# Antibody Fv mutations against a Flavobacteriaceae lipocalin family protein

Target sequence: MKNIKKLLLMFTLVFAVASCTSDDDAGIDNKLLGTWEVTEAEDGMEVSIVAKFNANDTGTMATVATFGGEPFIDQTFDFTYSVDGDQLTMTMDGDTEISTYSVSGDRLTITDSEGDSFVLTKV

Starting Fv: VH: QVQLQQSGPGLVKPSQTLSLTCGISGDSVSNTDAAWNWLRQSPSRGLEWLGRTYYDNRWKNDYAVSMKSRITINPDTSRNQFSLQLNSVTPEDTAVYYCARDVRKFRLIFLVVFDVWGRGTLVTVSS VL: QSVLTQPPSASGTPGQRVTISCSGSSSSNLAKLVNWYQQVPGKPPKLLIYYNIERPSGVSDRFSGSKSGTSASLAISGLQSEDEADYYCEATDISLNEAVFGGGTKLTVL

A model of the two together, with the target as the first chain:
Amino acid sequence: MKNIKKLLLMFTLVFAVASCTSDDDAGIDNKLLGTWEVTEAEDGMEVSIVAKFNANDTGTMATVATFGGEPFIDQTFDFTYSVDGDQLTMTMDGDTEISTYSVSGDRLTITDSEGDSFVLTKV
Amino acid sequence: QVQLQQSGPGLVKPSQTLSLTCGISGDSVSNTDAAWNWLRQSPSRGLEWLGRTYYDNRWKNDYAVSMKSRITINPDTSRNQFSLQLNSVTPEDTAVYYCARDVRKFRLIFLVVFDVWGRGTLVTVSS
Amino acid sequence: QSVLTQPPSASGTPGQRVTISCSGSSSSNLAKLVNWYQQVPGKPPKLLIYYNIERPSGVSDRFSGSKSGTSASLAISGLQSEDEADYYCEATDISLNEAVFGGGTKLTVL
């Protein structure tokens, strides 16, 4: 729980774990597939979060940050995921989090159970 | 200039709750570009970060993993201050306690920089 | 838990340049941006250097920071008696959103 919450706080997401989990056996919603990015830049620093959703129910979440072109953060975590309607369930290091998501054009919005939203752009 | 004024009792009995308050002048506890931290320092443990409170669309807290079961940090916007409560103290909690401001540059990550500190409050946990 | 390691002590004579090191583990979740604080006995810590090299307004240019690989350094040039203090490095654990401090270095000015 602590590791997944701390990493998801990079997305400003905080979860209460719901007991309702479902396995998607059809994989019919492909709107999440691909690579999504959000970037902040200030004073010669650039911070990017990159989320990749694969068709095999796996994904990666990476934080990459540079100062003057020199990296000072470069971390990647693997996760598994499933979707059920607008619910996104992600599992990382044995911890499971449930959020809602929406995709509109090239924008992915992930919203946690406390109402905090995080917007990424398709790469 | 931003200043932090600490207050609270310096003696606490074992199993009781340690309570401290940090007043802020020259800034607002609601400043979205800042976070408000508690730290402590002892000869055996050195400087330890305990936790923070900050406003980012709502009030949020981060607590050190080691302290999470015992610690509460609350803002008080009406008095422009924030508090520390540490439950179930033992003599190992004897330390000088500091409040400090951390400047938030980014929303995606914390890069912790403590630019303003309170003067410190020695809290002794003893029978 | 991420750890920052400093030598427990350092010393020099007035006018010398002294260097204090700070190293993290190679596999740590620590951001590779280190801050430095000076603590004069009986006083709270004071920010000296942030983001490895940046000096806040009001801090003497006798203090400088640098980074090489997994190690950061604080340098004090033109050592003065008032530089006698404890010096701490600090970095953020990105996975926990926690500040992590080194054990401190006691600088003695002879």

The site centered on the target's strands. In the starting design, heavy CDR-H3 lay across target Val38 to Val47, light CDR-L1 and CDR-L3 met the stretch from target Phe72 to Gln75, and heavy CDR-H2 formed salt bridges with target Glu114 and Asp116. Numbering is sequential along each chain.

All structures were modeled, so every binding effect is a prediction rather than a measurement.

## Heavy L108F, light S95R

Heavy L108F with light S95R was predicted to bind far more loosely than the starting design. Heavy Leu108 had nestled among target Val38, Thr39, Glu40, Val47, Ile49 and Phe118, with a backbone hydrogen bond to Glu40. Phenylalanine kept only a contact with Glu40 and the pose shifted, suggesting a poor fit for the ring. Light Arg95 gained a salt bridge to target Asp93, evidently too little to compensate.

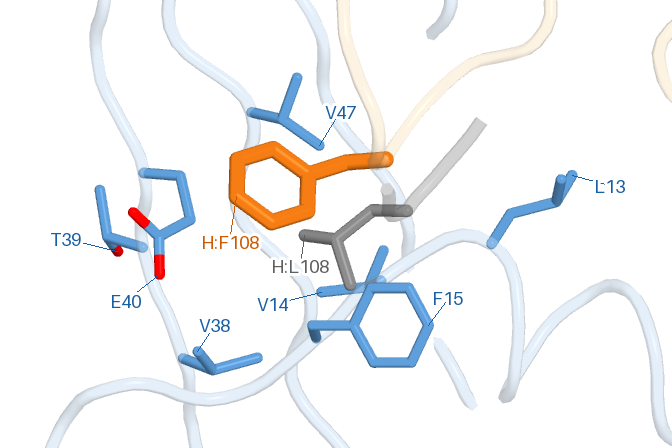
Heavy L108F near target Val38, Glu40 and Val47, with the old side chain gray, the new one orange and target residues blue. Only one of the repeated predictions is pictured each time, with dashes for its possible hydrogen bonds; the text counts only contacts that most of the models share.

## Light S95K/N97Q

Against the target, light S95K/N97Q performed better in the model and became the running best. Light Ser95 had only grazed the target's N-terminal helix. Lysine lay against target Phe77 and paired with Asp93, a natural use of its long hydrocarbon stem and charged tip. Light position 97 had no steady contact before or after, so lysine was the likelier contributor.

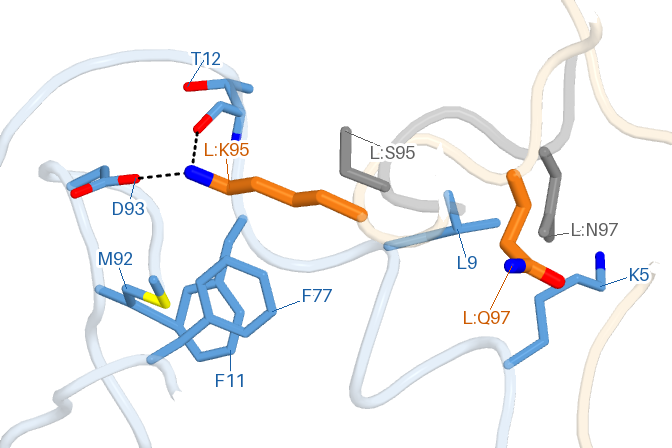
Light S95K/N97Q near target Phe77 and Asp93.

## Light S28G/Y51W

Per the model, light S28G/Y51W probably impaired recognition. Glycine lost the backbone hydrogen bond from light Ser28 to target Gln75, perhaps by loosening the loop. Light Trp51 kept tyrosine's contact with target Met45 and added Phe67, but heavy Lys105 lost its packing against target Glu42 and Met45.

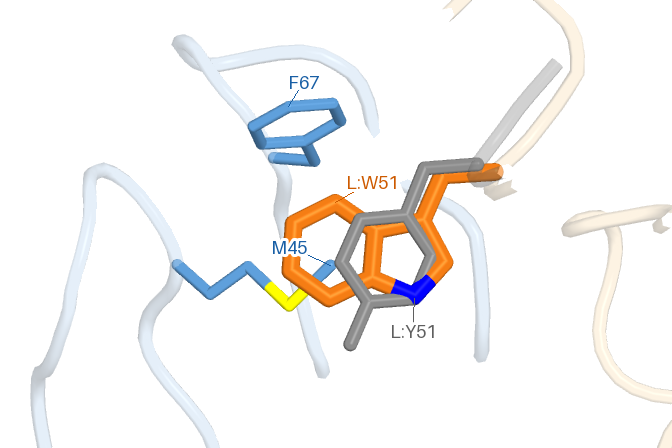
Light Y51W with target Met45 and Phe67.

## Heavy F106Q, light L33H

Given heavy F106Q and light L33H, the model expected greatly diminished binding and could not place the antibody reliably. Heavy Phe106 had covered target Glu40, Ala41, Glu42, Met45 and Val47, while light Leu33 touched target Phe72. Polar replacements plausibly suited these largely hydrophobic contacts poorly.

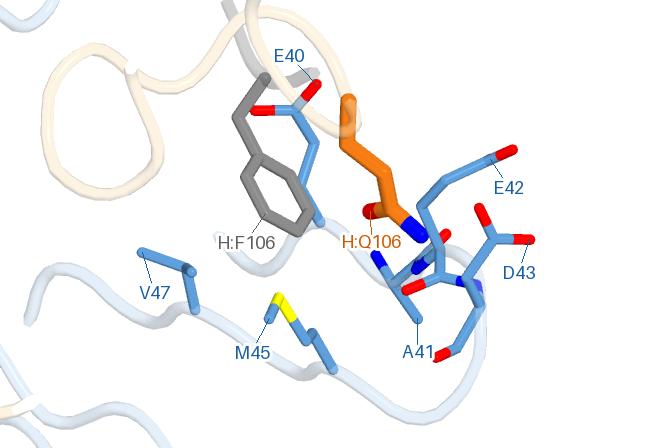
Heavy F106Q, laid onto the earlier design's pose, near target Glu40, Met45 and Val47.

## Light L33Y/Y51K

The predicted verdict on light L33Y/Y51K was strongly destabilizing for binding. No dependable pose emerged. Light Leu33 had rested against target Phe72, and light Tyr51 against target Met45. Extra bulk at the first or a charge at the second could have disturbed this nonpolar patch.

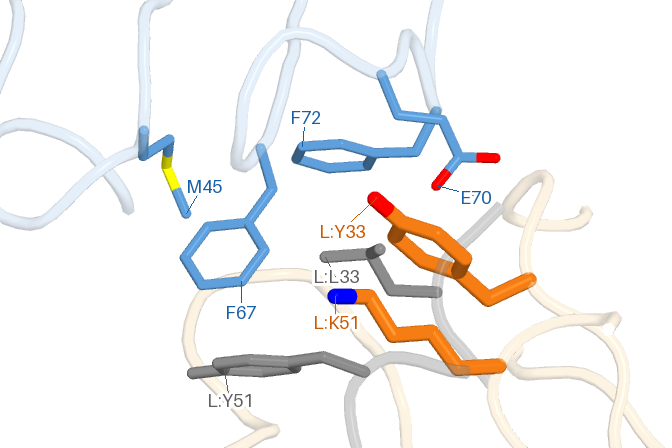
Light L33Y/Y51K near target Met45, Phe67 and Phe72.

## Heavy I109V, light L30N

Introducing heavy I109V and light L30N lowered the predicted affinity. The smaller heavy Val109 kept isoleucine's contact with target Val47 and added Leu8, while light position 30 still only brushed target Gln75. The pose shifted, but these contacts did not explain the decline.

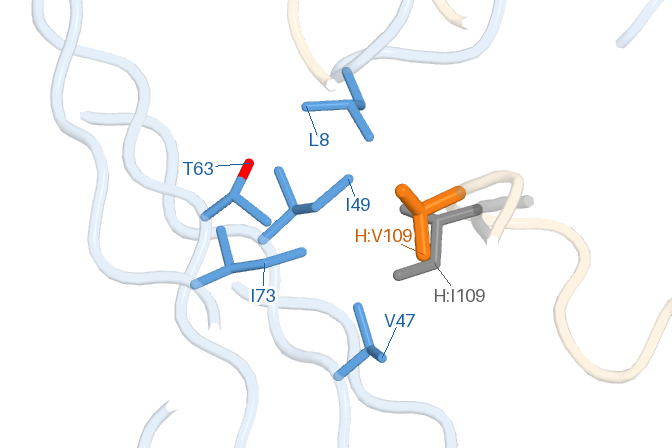
Heavy I109V near target Leu8 and Val47.

## Light K95R/Q97N

Light K95R/Q97N was computed to be a looser binder than the running best. Arginine preserved the salt bridge to target Asp93 but lost lysine's contact with Phe77, and the pose moved. Light position 97 remained without a steady partner, so positive charge alone seemed insufficient at light 95.

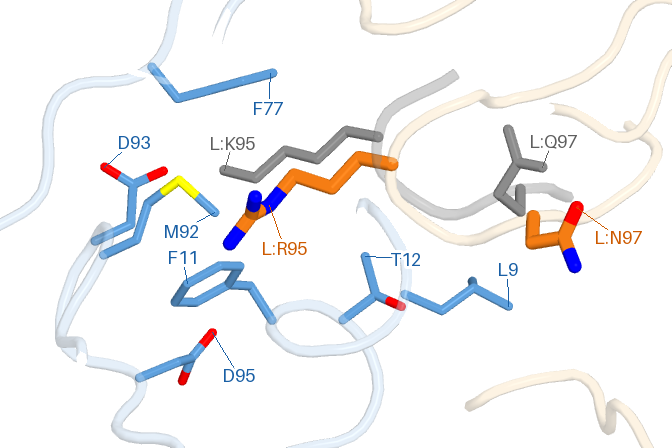
Light K95R/Q97N near target Phe77 and Asp93.

## Light N29T/I94V

The light N29T/I94V variant was predicted to outperform the running best, and replaced it. Light Thr29 kept asparagine's backbone hydrogen bond to target Gln75 and added contact with Phe77, plausibly through its methyl group. Light Val94 retained isoleucine's contacts with target Thr63 and Ile73 and also met Gln75. Both small, branched residues appeared to fit closely, though neither was tested alone.

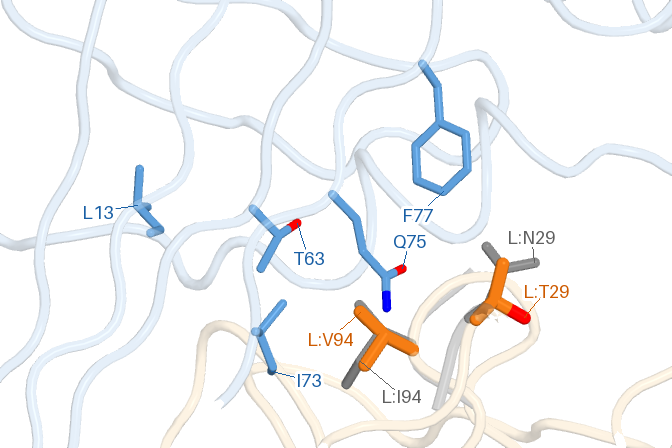
Light N29T/I94V with target Thr63, Ile73, Gln75 and Phe77.

## Heavy L111I, light T29V

According to the model, heavy L111I with light T29V probably impaired recognition severely. Heavy position 111 still touched target Phe72, but light Val29 lost both the bond to target Gln75 and the contact with Phe77 as the pose shifted. Valine is shaped like threonine but lacks its hydroxyl, so polarity may have helped position the loop.

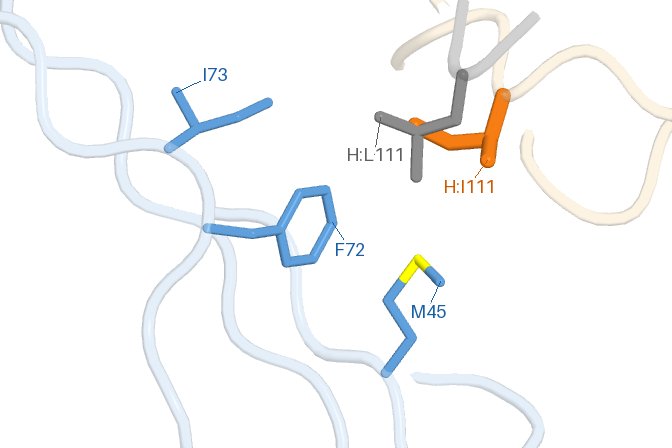
Heavy L111I near target Met45, Phe72 and Ile73.

## Heavy F106M/L111I

With heavy F106M/L111I, the model expected diminished binding. Methionine reached the same target residues as heavy Phe106, and heavy Ile111 stayed on target Phe72. However, the pose shifted, and heavy Lys105 slipped off target Glu42 and Met45. Losing the flat ring or moving the leucine's branch point could have been responsible.

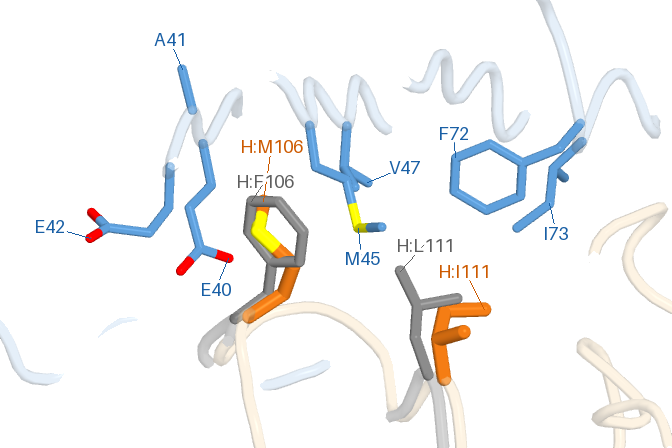
Heavy F106M/L111I near target Glu42, Met45, Val47 and Phe72.

## Heavy F106D, light L30Y

Heavy F106D with light L30Y was predicted to destabilize binding greatly. Aspartate gave up all of heavy Phe106's contacts and merely grazed target Lys5, possibly repelled by target Glu40 and Glu42. In the altered pose, heavy Lys105 lost its salt bridge to target Asp43, and heavy Arg107 its backbone bond to Glu40. Light position 30 remained marginal to target Gln75.

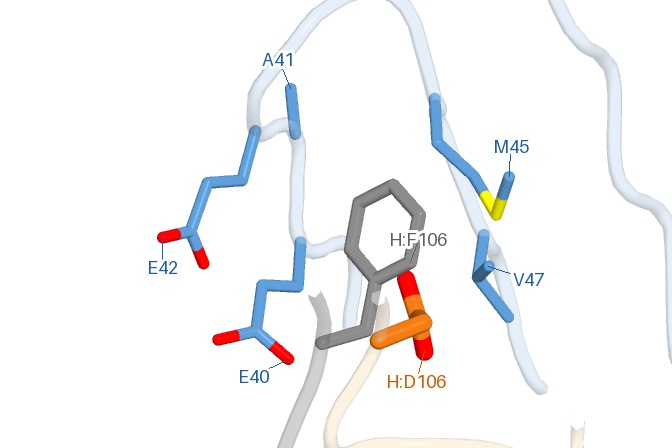
Heavy F106D with target Glu40, Glu42, Met45 and Val47.

## Light L30Y/Y51K

Introducing light L30Y/Y51K sharply lowered the expected affinity. The model found no convincing placement. Light Leu30 had scarcely reached target Gln75, whereas light Tyr51 had lain against target Met45. Both variants carrying light Lys51 lacked a reliable pose, which cast suspicion on it without isolating it.

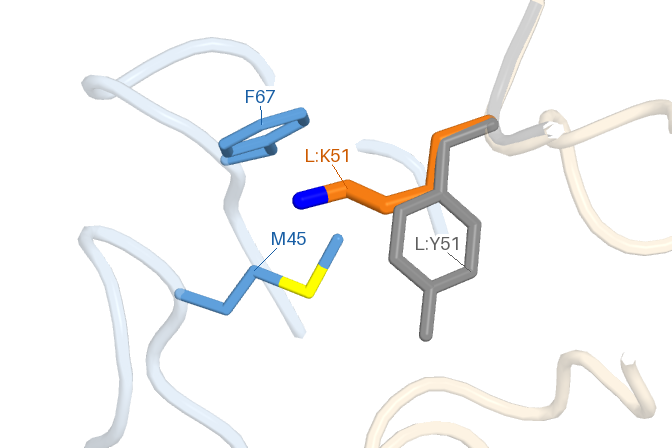
Light Y51K, laid onto the earlier design's pose, near target Met45 and Phe67.

## Heavy I109Q, light Q97T

Heavy I109Q with light Q97T was modeled as far looser than the running best. Its pose was unresolved. Heavy Ile109 had contacted target Met10 and Val47, nonpolar partners that would offer an amide little. Light Gln97 had only skimmed target Met10, making it the less likely cause.

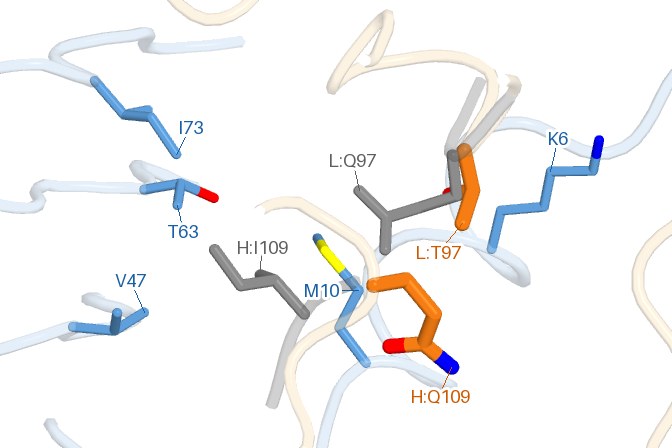
Heavy I109Q and light Q97T, laid onto the earlier design's pose, near target Met10 and Val47.

## Light V94L/K95S

Against the target, light V94L/K95S performed far worse in the prediction. Light Leu94 kept target Ile73 but lost valine's contacts with Thr63 and Gln75. Serine, presumably too short, surrendered lysine's contacts with target Asn3 and Phe77 and its salt bridge to Asp93. The pose moved, and light Thr29 lost its bond to target Gln75.

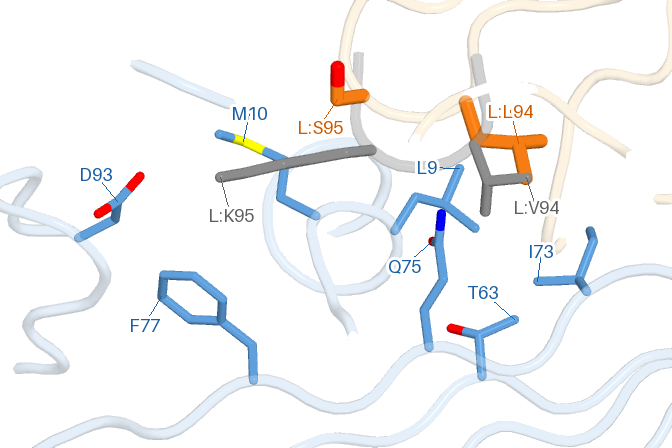
Light V94L/K95S near target Thr63, Ile73, Phe77 and Asp93.

## Heavy L108F, light Y51F

Per the model, heavy L108F with light Y51F probably weakened recognition greatly. Heavy Phe108 left leucine's place by target Val38, Val47 and Ile49 for Lys5 and Glu42, losing the backbone bond to Glu40. Light Phe51 traded target Met45 for Phe67. A shifted pose had now accompanied both heavy L108F variants, again suggesting the ring did not fit.

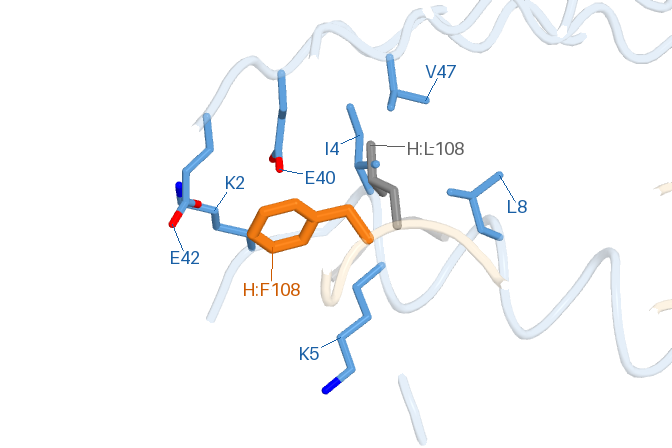
Heavy L108F near target Lys5, Glu40, Glu42 and Val47.

## Heavy I109L, light K95Y

Given heavy I109L and light K95Y, binding was expected to diminish. Heavy Leu109 kept target Val47 but lost Met10. Light Tyr95 still met target Phe77 but lost Asn3 and, being uncharged, the salt bridge to Asp93. Aromatic contact alone seemed not to replace lysine, although the heavy mutation may have contributed.

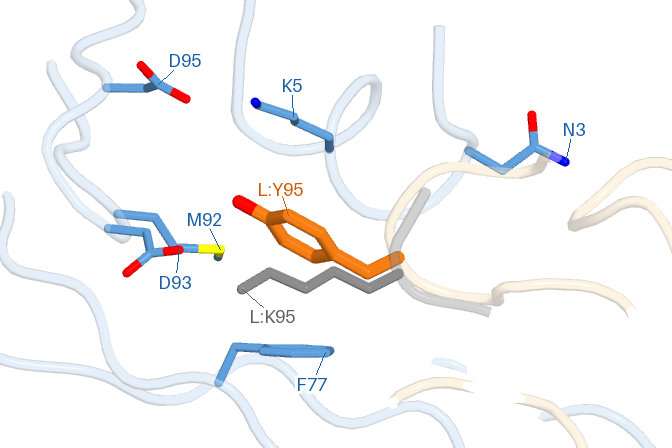
Light K95Y near target Asn3, Phe77 and Asp93.

## The resulting design

The best design overall carried light N29T/I94V/S95K/N97Q with an unchanged heavy chain. It was predicted to bind better than the start, through a confidently modeled interface.

Final Fv: VH: QVQLQQSGPGLVKPSQTLSLTCGISGDSVSNTDAAWNWLRQSPSRGLEWLGRTYYDNRWKNDYAVSMKSRITINPDTSRNQFSLQLNSVTPEDTAVYYCARDVRKFRLIFLVVFDVWGRGTLVTVSS VL: QSVLTQPPSASGTPGQRVTISCSGSSSSTLAKLVNWYQQVPGKPPKLLIYYNIERPSGVSDRFSGSKSGTSASLAISGLQSEDEADYYCEATDVKLQEAVFGGGTKLTVL

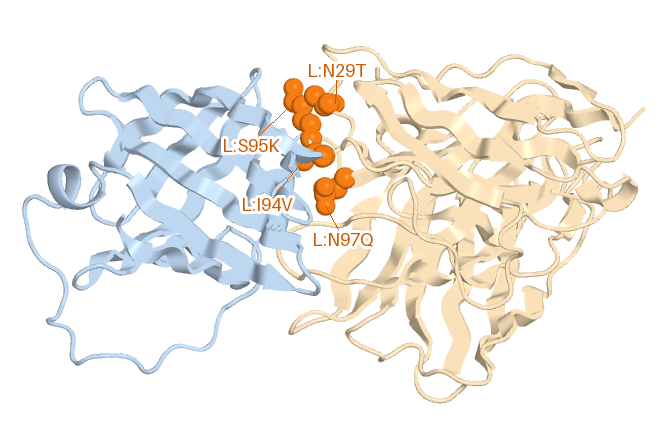
The final complex, with the target pale blue, the antibody pale orange and side chains that differ from the start as orange spheres.

## What the target wants

The predictions favored a hydrophobic CDR-H3 over the target's strands: aromatic heavy Phe106 across target Glu40 to Val47, heavy Leu108 beside Val38 and Ile49, heavy Ile109 on Val47, and heavy Leu111 on Phe72. Heavy Lys105 and Arg58 supplied positive charge for target Asp43 and for Glu114 and Asp116, respectively, though neither was varied.

On the light chain, they favored Lys95 reaching both target Phe77 and Asp93, small polar Thr29 and compact Val94 around target Gln75, Leu33 against Phe72, and Tyr51 against Met45.

They disfavored a ring at heavy 108, polar or acidic residues at heavy 106, glutamine at heavy 109, lysine at light 51, and replacing light Lys95. Even conservative swaps in CDR-H3 accompanied weaker predicted binding. Every trial paired mutations, so these single-position preferences remain inferences.